# Shaping a nanobody against FliW

Our target is the flagellar assembly factor FliW from Rickettsiales: MFPKGLIGFSDSKNFCFSRSTKNNYKHFKLLQSLDNEQLCFLTLPILLKNKFIKDEDLNNAIKNLELSKSNIAIVLLCSTKEIDGKLKLVVNSRAPVFIDIVTQSAFQYVLHNSNYSLTHLL

Our starting binder is this nanobody: QVQLQESGGGLEQPGGSLRLSCATSGVTGRIFERGWYRQAPGKQRELVATFASSGSQDYADFVEGRFTISRDNAKNTVYLQMNGLRPEDTAVYYCHAILTQEGKYFMLKYWGQGTQVTVSS

The predicted pose of the binder on its target:
């Protein structure tokens, strides 16, 4: 699924998406490692037109990865940040994950525009 | 080490009630989510209910309003109140937790050992 793994997890290459929820984080998907049953990542699926990343920057990444727009899914990795004693979600808008739905291969790509945040507060 | 300990399972008649408890210990980060899964013999483990750190709750469709998940933060415990039990609710019920740490993109999943719920036919 990830031929080169995720940044920082090069030994974890096989993943699947697990369950959707109705209320809890309903727009998010869990990315579950098949190589380590304890390891998962919270992801936010996005469309080419979205509020985080300009579609031109996503289109350039798709071109550079030599992927097809008609067979692509895009997710942002999420992390947490404590603000005022509460757990808040942030997204990595700098390095989205591009998924080729046909081959089921995935690639994390660092966007050239450095204005995108690793920790965009949701 | 993170440990999840279930209790409260047992034998019940159709239409009866049980309350499951899951105590969590050894947590060094933050709890992102806790919940309950179940597994009947010969079937895959399936989600029953979740309680997110935000206070939001989710239930599988088959619950049909019969079960309620709740928590007691002072006791670090999550509960599953099971009402209107049916024979098809017979399964091992597992407590589940997803833990996170600030600044980490990964999360870690933990499972309890399970508690048997049996509803007579």
């Amino acid at each position: 699924m990830f031929p080169k793994g995720l940044i920082g997890f090069s030994d974890s290459k096989n993943f699947c998406f697990s369950r959707s929820t109705k209320n809890n984080y309903k727009h998010f998907k869990l990315l579950q490692s098949l190589d380590n049953e304890q390891l998962c990542f919270l992801t936010l699926p996005i469309l080419l037109k979205n509020k985080f990343i300009k579609d031109e920057d996503l289109n350039n990444a798709i071109k550079n990865l030599e992927l097809s727009k008609s067979n692509i899914a895009i997710v942002l990795l999420c992390s947490t940040k404590e603000i005022d004693g509460k757990l808040k979600l942030v997204v990595n808008s700098r390095a989205p994950v591009f998924i080729d739905i046909v081959t089921q291969s995935a690639f994390q790509y660092v966007l050239h525009n450095s204005n995108y945040s690793l920790t965009h507060l949701l | 080490q993170v440990q999840l300990q279930e209790s409260g399972g047992g034998l019940e008649q159709p239409g009866g009630s049980l309350r499951l408890s899951c105590a969590t210990s050894g947590v060094t980060g933050r709890i992102f989510e806790r919940g309950w899964y179940r597994q009947a013999p010969g079937k895959q483990r399936e989600l029953v209910a979740t309680f997110a750190s935000s206070g939001s709750q989710d239930y599988a469709d088959f619950v049909e309003g019969r079960f309620t998940i709740s928590r007691d933060n002072a006791k670090n415990t999550v509960y599953l109140q099971m009402n209107g039990l049916r024979p098809e609710d017979t399964a091992v019920y597992y407590c589940h937790a997803i833990l996170t740490q600030e600044g980490k993109y990964f999360m870690l999943k933990y499972w309890g050992q399970g508690t048997q719920v049996t509803v007579s036919s």

The nanobody's CDR2 sits against the target loop from Thr21 to Tyr25. CDR3 runs along target Gln38 to Leu42 and reaches the strand from Leu77 to Glu82, while CDR1 lies by target Tyr25 and Leu87. Numbering is sequential along each chain, with no antibody scheme.

Every structure and outcome here is computed, so treat each as a plausible guess rather than a measurement. Each design mutates the current lead, initially the starting nanobody.

## CDR2 and the target's Asn24 loop

We begin with T50L, F51T and S56F, and predicted binding is weaker. Binder Thr50 and Ser56 both hydrogen-bond to target Asn24. Their replacements lack hydroxyls: Leu50 only grazes target Arg19, and Phe56 rests on target Lys22. Position 51 has little contact either way, so the lost hydrogen bonds are a likely cost.

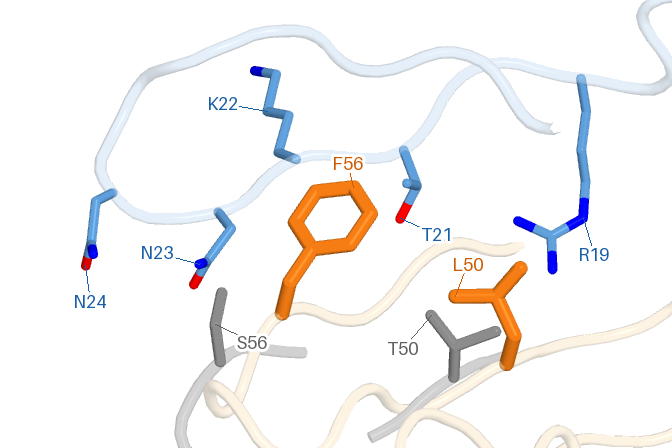
S56F and T50L near target Arg19, Lys22 and Asn24, with old side chains gray, new ones orange and target residues blue. These views use one predicted model apiece and draw its polar contacts as dashes; the text goes by what most predictions agree on, which may be fewer bonds.

With S56V, D58H and Y105L, predicted affinity falls sharply. Binder Asp58 hydrogen-bonds to the target backbone from Lys22 to Asn24, a good job for a carboxylate, while histidine finds no lasting contact. Leu105 merely brushes the target patch around Phe41 that tyrosine covers, and Val56 trades target Asn24 for Tyr25.

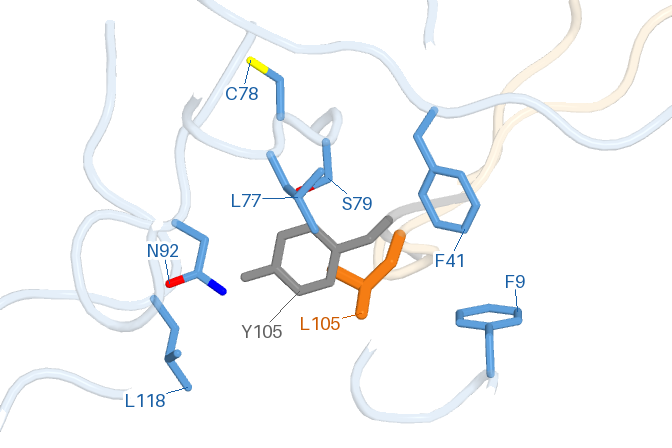
Y105L beside target Phe41, Leu77, Asn92 and Leu118.

## CDR3, CDR1 and the target's strands

S53T, M107D and Y110P together are predicted to be strongly deleterious, and the nanobody can no longer be placed reliably. In the current lead, Met107 pairs backbones with target Cys40 and lies against Leu42. A charge may suit that nonpolar spot poorly, though the proline could also distort CDR3.

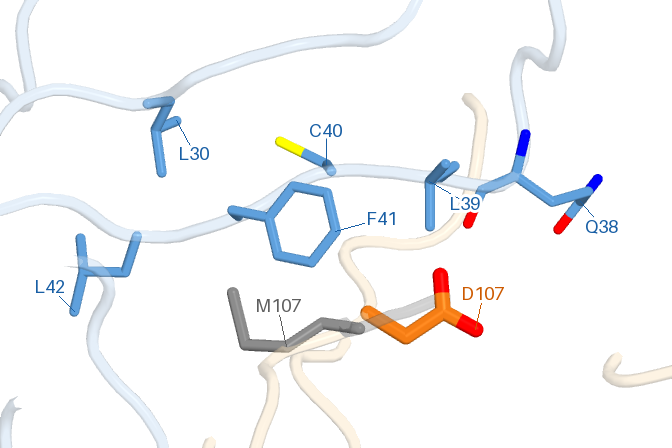
M107D with target Cys40, Phe41 and Leu42.

Next come F32Y, S56F and L108F, and predicted binding is much weaker. The original side chains touch target Tyr25 and Leu42, Asn24, and Gln38, respectively. All three grow, so crowding is possible, but the modelled complex is too uncertain to tell.

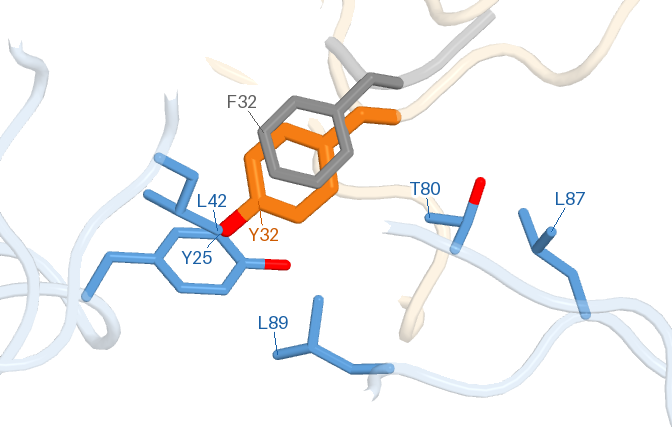
F32Y among target Tyr25, Leu42 and Leu87.

For S53N, E102L and Y105K, predicted affinity decreases steeply. Binder Ser53's hydrogen bond to target Tyr25, Glu102's contact with target Lys81 and Tyr105's broad packing all give way to glancing contacts. A flexible, charged lysine is probably a poor substitute for a flat ring.

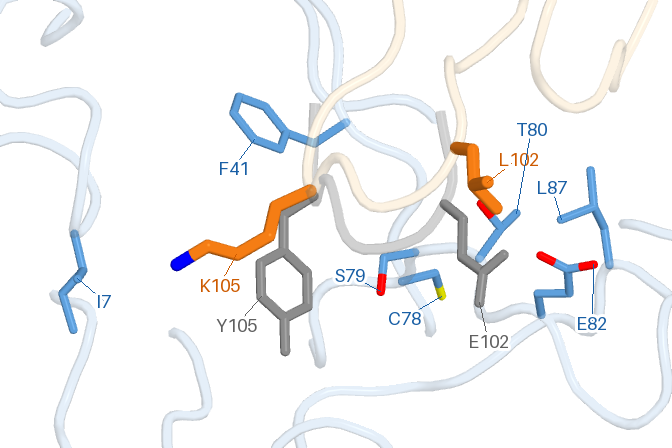
Y105K and E102L near target Phe41, Ser79 and Glu82.

R30V, D58E and Y105Q make predicted binding far weaker. No dependable arrangement emerges, so we can reason only from the old contacts. Valine cannot keep Arg30's salt bridge to target Glu82, glutamate may overreach the target's Asn24 loop, and glutamine lacks tyrosine's ring.

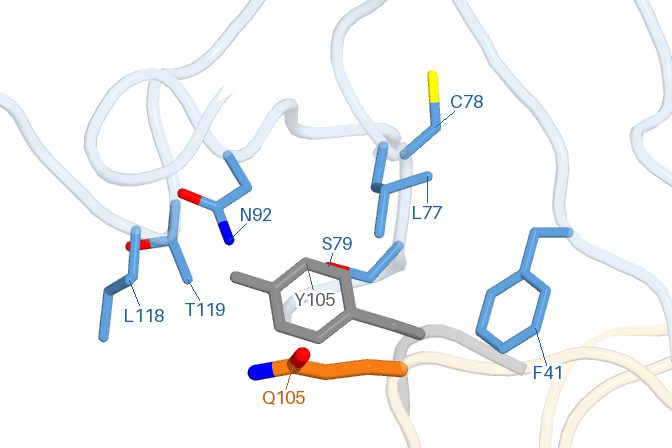
Y105Q beside target Phe41, Leu77 and Asn92.

When we combine T50D, Q57Y and T100N, predicted affinity falls a long way. The two binder threonines hydrogen-bond to target Asn24 and Thr80, and Gln57 binds through its backbone. Where this design sits is unclear, so contacts cannot identify the cause.

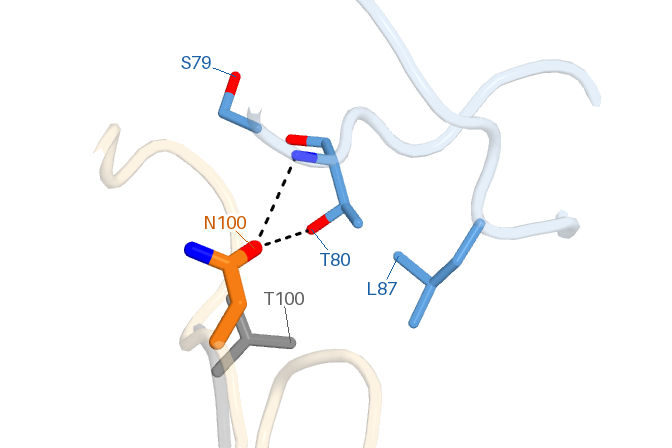
T100N with target Ser79, Thr80 and Leu87.

## Around target Tyr25, Thr80 and Leu87

The design with F32L, S54W and T100S has weaker predicted binding. Binder Phe32 lies against target Tyr25 and Leu42, whereas leucine skims Tyr25 and loses Leu42, which may explain the decline. Trp54 gains contact with target Asn24, and Ser100 keeps the hydrogen bond to target Thr80.

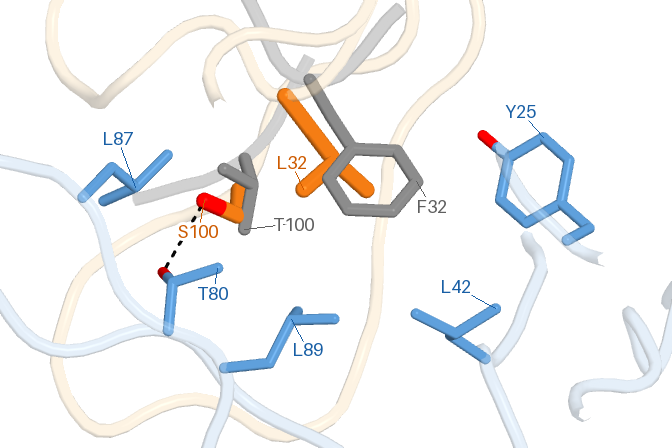
F32L and T100S near target Tyr25, Leu42 and Thr80.

R30V, F32I and G103R are predicted to be highly deleterious. They remove the salt bridge to target Glu82, take the ring away from target Tyr25 and replace a glycine near target Thr80 with a bulky cation. Any of these could matter, and there is no trustworthy complex to inspect.

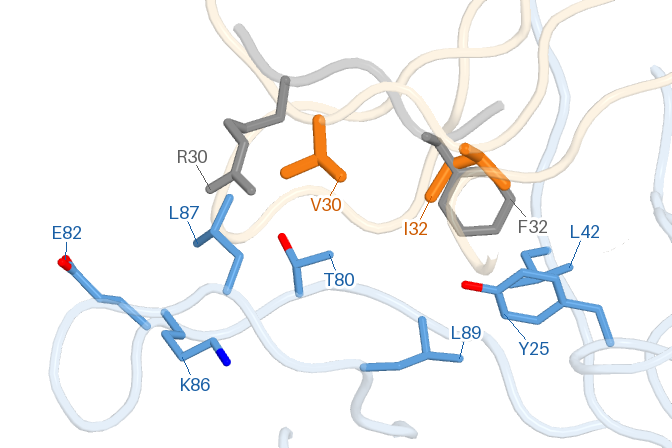
F32I and R30V among target Tyr25, Leu42, Glu82 and Leu87.

With R30S, S53A and T100S, predicted affinity rises. Binder Ser30 still touches target Leu87, Ala53 joins it there, and Ser100 holds target Thr80. The salt bridge to target Glu82 and Ser53's hydrogen bond to target Tyr25 both go, so neither seems essential. The new nonpolar contact may help, though it hardly explains the whole gain. This design becomes the current lead.

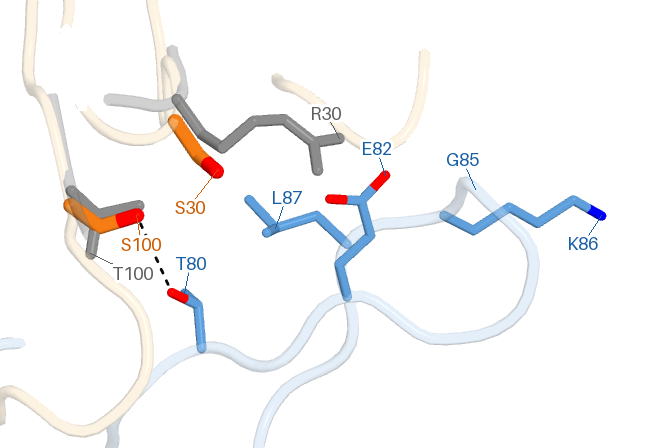
T100S and R30S near target Thr80, Glu82 and Leu87.

Adding A53Y, Y59M and F106V makes predicted binding stronger. Binder Tyr53 reaches both Leu87 and Leu89 on the target, plausibly burying more hydrophobic surface. Met59 keeps a backbone hydrogen bond to target Lys22, and Val106 retains phenylalanine's target partners, Phe9, Leu39 and Phe41. Hydrogen bonds also appear from binder Glu33 to target Tyr25 and from binder Tyr105 to target Asn92. We cannot credit any one mutation, and all three pass into the current lead.

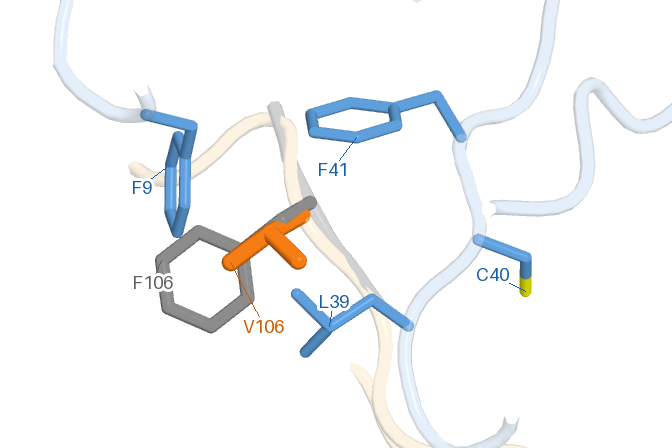
F106V against target Phe9, Leu39 and Phe41.

After S30G, I98L and S100A, predicted affinity decreases greatly. Alanine still touches target Thr80 but has no hydroxyl to bond with it, and glycine nearly lets go of target Leu87. Binder Leu98 settles against target Leu30, which apparently does not compensate.

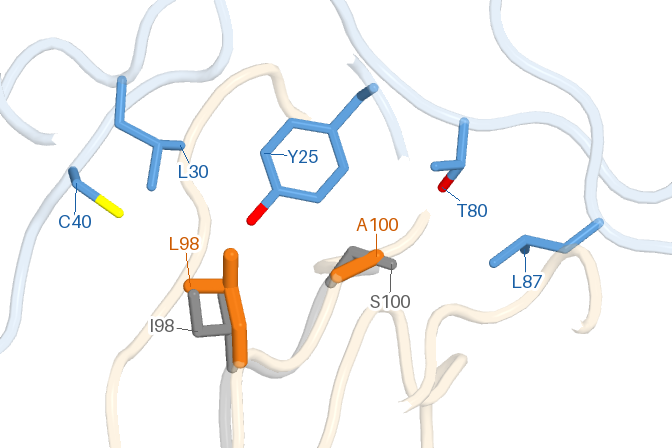
I98L and S100A near target Leu30, Cys40 and Thr80.

## Along CDR3 and back to CDR2

D58Q, E102K and M107I give much weaker predicted binding, with no settled docking geometry. Glutamine removes the carboxylate from the target's Asn24 loop, lysine puts a like charge near target Lys81, and isoleucine adds branching beside target Cys40. Each is a possible cause.

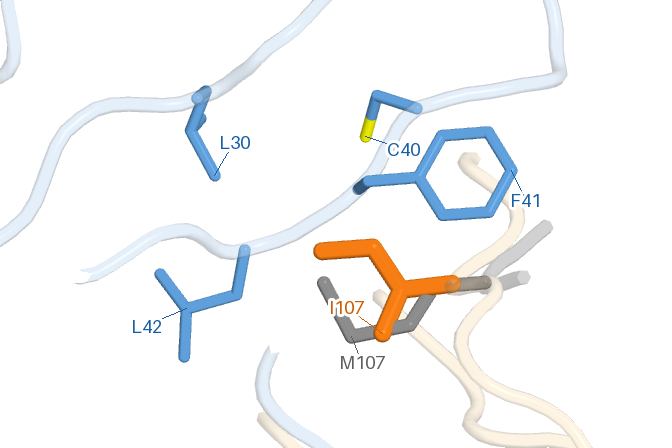
M107I with target Leu30, Cys40 and Leu42.

Now take E33D, E102D and K109G: predicted affinity falls heavily, and the nanobody's position becomes uncertain. In the current lead, Lys109 hydrogen-bonds to target Gln32 and pairs backbones with Gln38. Glycine loses that side chain and may loosen the pairing, while the shorter aspartates may not reach target Tyr25 and Lys81.

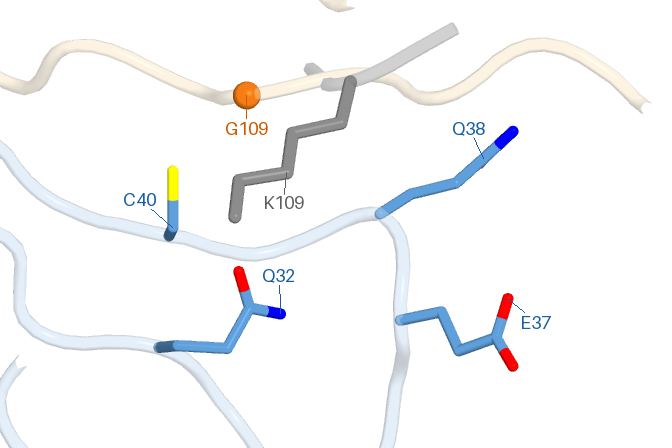
K109G beside target Gln32, Gln38 and Cys40.

The combination D58N, S100R and Y105R is predicted to be severely deleterious. Its contacts cannot be read reliably. Arginines may fit poorly where serine meets target Thr80 and tyrosine covers target Phe41, and asparagine keeps Asp58's size without its charge.

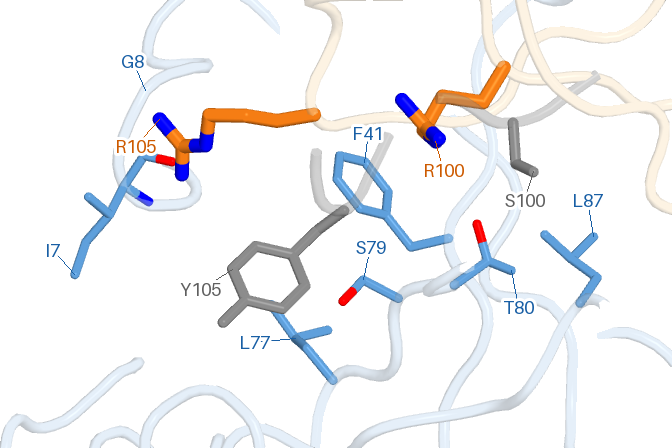
Y105R and S100R, laid onto the earlier design's pose, near target Phe41, Leu77 and Thr80.

With Q57Y, E102L and Y110T, predicted affinity decreases. Binder Tyr57 preserves the backbone bonds to target Asn23 and Asn24, and Leu102 spreads across target Thr80 to Glu82. However, binder positions 108 and 110 lose touch with target Gln38, and Asp58 loses its bond to the backbone of target Lys22. These mixed changes offer no clear explanation.

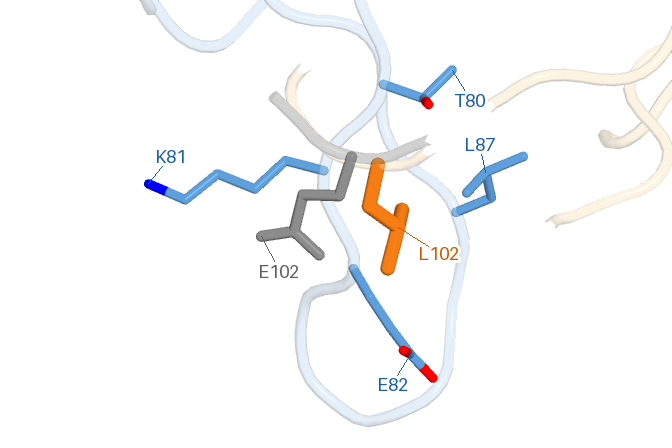
E102L along target Thr80, Lys81 and Glu82.

E33L, Y53A and V106F leave predicted binding weaker. Leucine cannot make Glu33's hydrogen bond to target Tyr25, and Ala53 falls short of target Leu89. Phe106 touches the same residues as valine, so the first two mutations look the likelier causes.

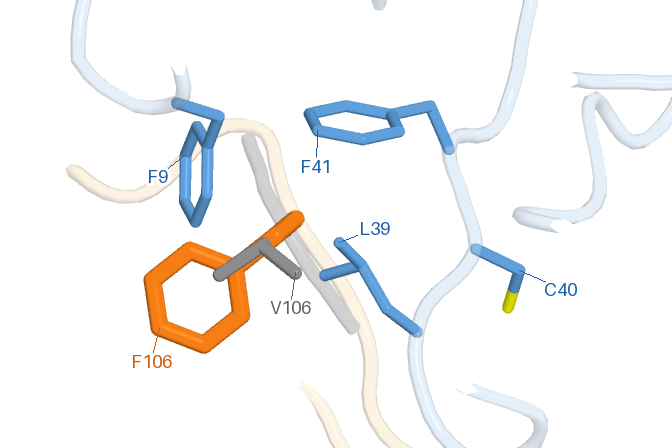
V106F against target Phe9, Leu39 and Phe41.

## The whole interface

The best design carries R30S, S53Y, Y59M, T100S and F106V, and its predicted binding is much stronger than the starting nanobody's.

Its sequence is: QVQLQESGGGLEQPGGSLRLSCATSGVTGSIFERGWYRQAPGKQRELVATFAYSGSQDMADFVEGRFTISRDNAKNTVYLQMNGLRPEDTAVYYCHAILSQEGKYVMLKYWGQGTQVTVSS

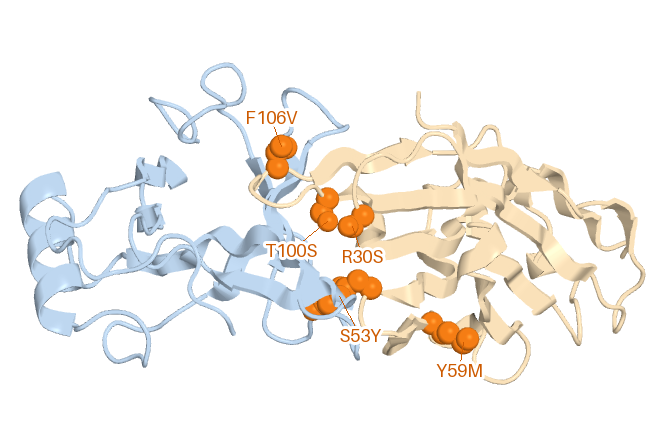
The final complex, with the target pale blue, the binder pale orange and side chains that differ from the start as orange spheres.

So what does FliW want? The mutations always come in groups, which makes each preference an inference.

At the target's Asn24 loop, the predictions favor short polar binder side chains: Asp58 facing the backbone, with the hydroxyls of Thr50 and Ser56 alongside. Across the strands, they favor binder Tyr105 over target Phe41 and Leu77, with Met107 and Lys109 pairing along target Cys40 and Gln38. Every design that replaces Asp58 or Tyr105 has much weaker predicted binding, although the two often change together.

Around those anchors, the predictions favor aromatic rings at binder positions 32 and 53, Glu33 toward target Tyr25, and a small hydroxyl side chain at position 100 for target Thr80. Valine suffices at binder position 106, and serine at position 30.

They argue against swapping the hydrogen-bonding side chains for hydrophobic ones, putting charge at binder positions 105 or 107, and introducing glycine or proline at the end of CDR3.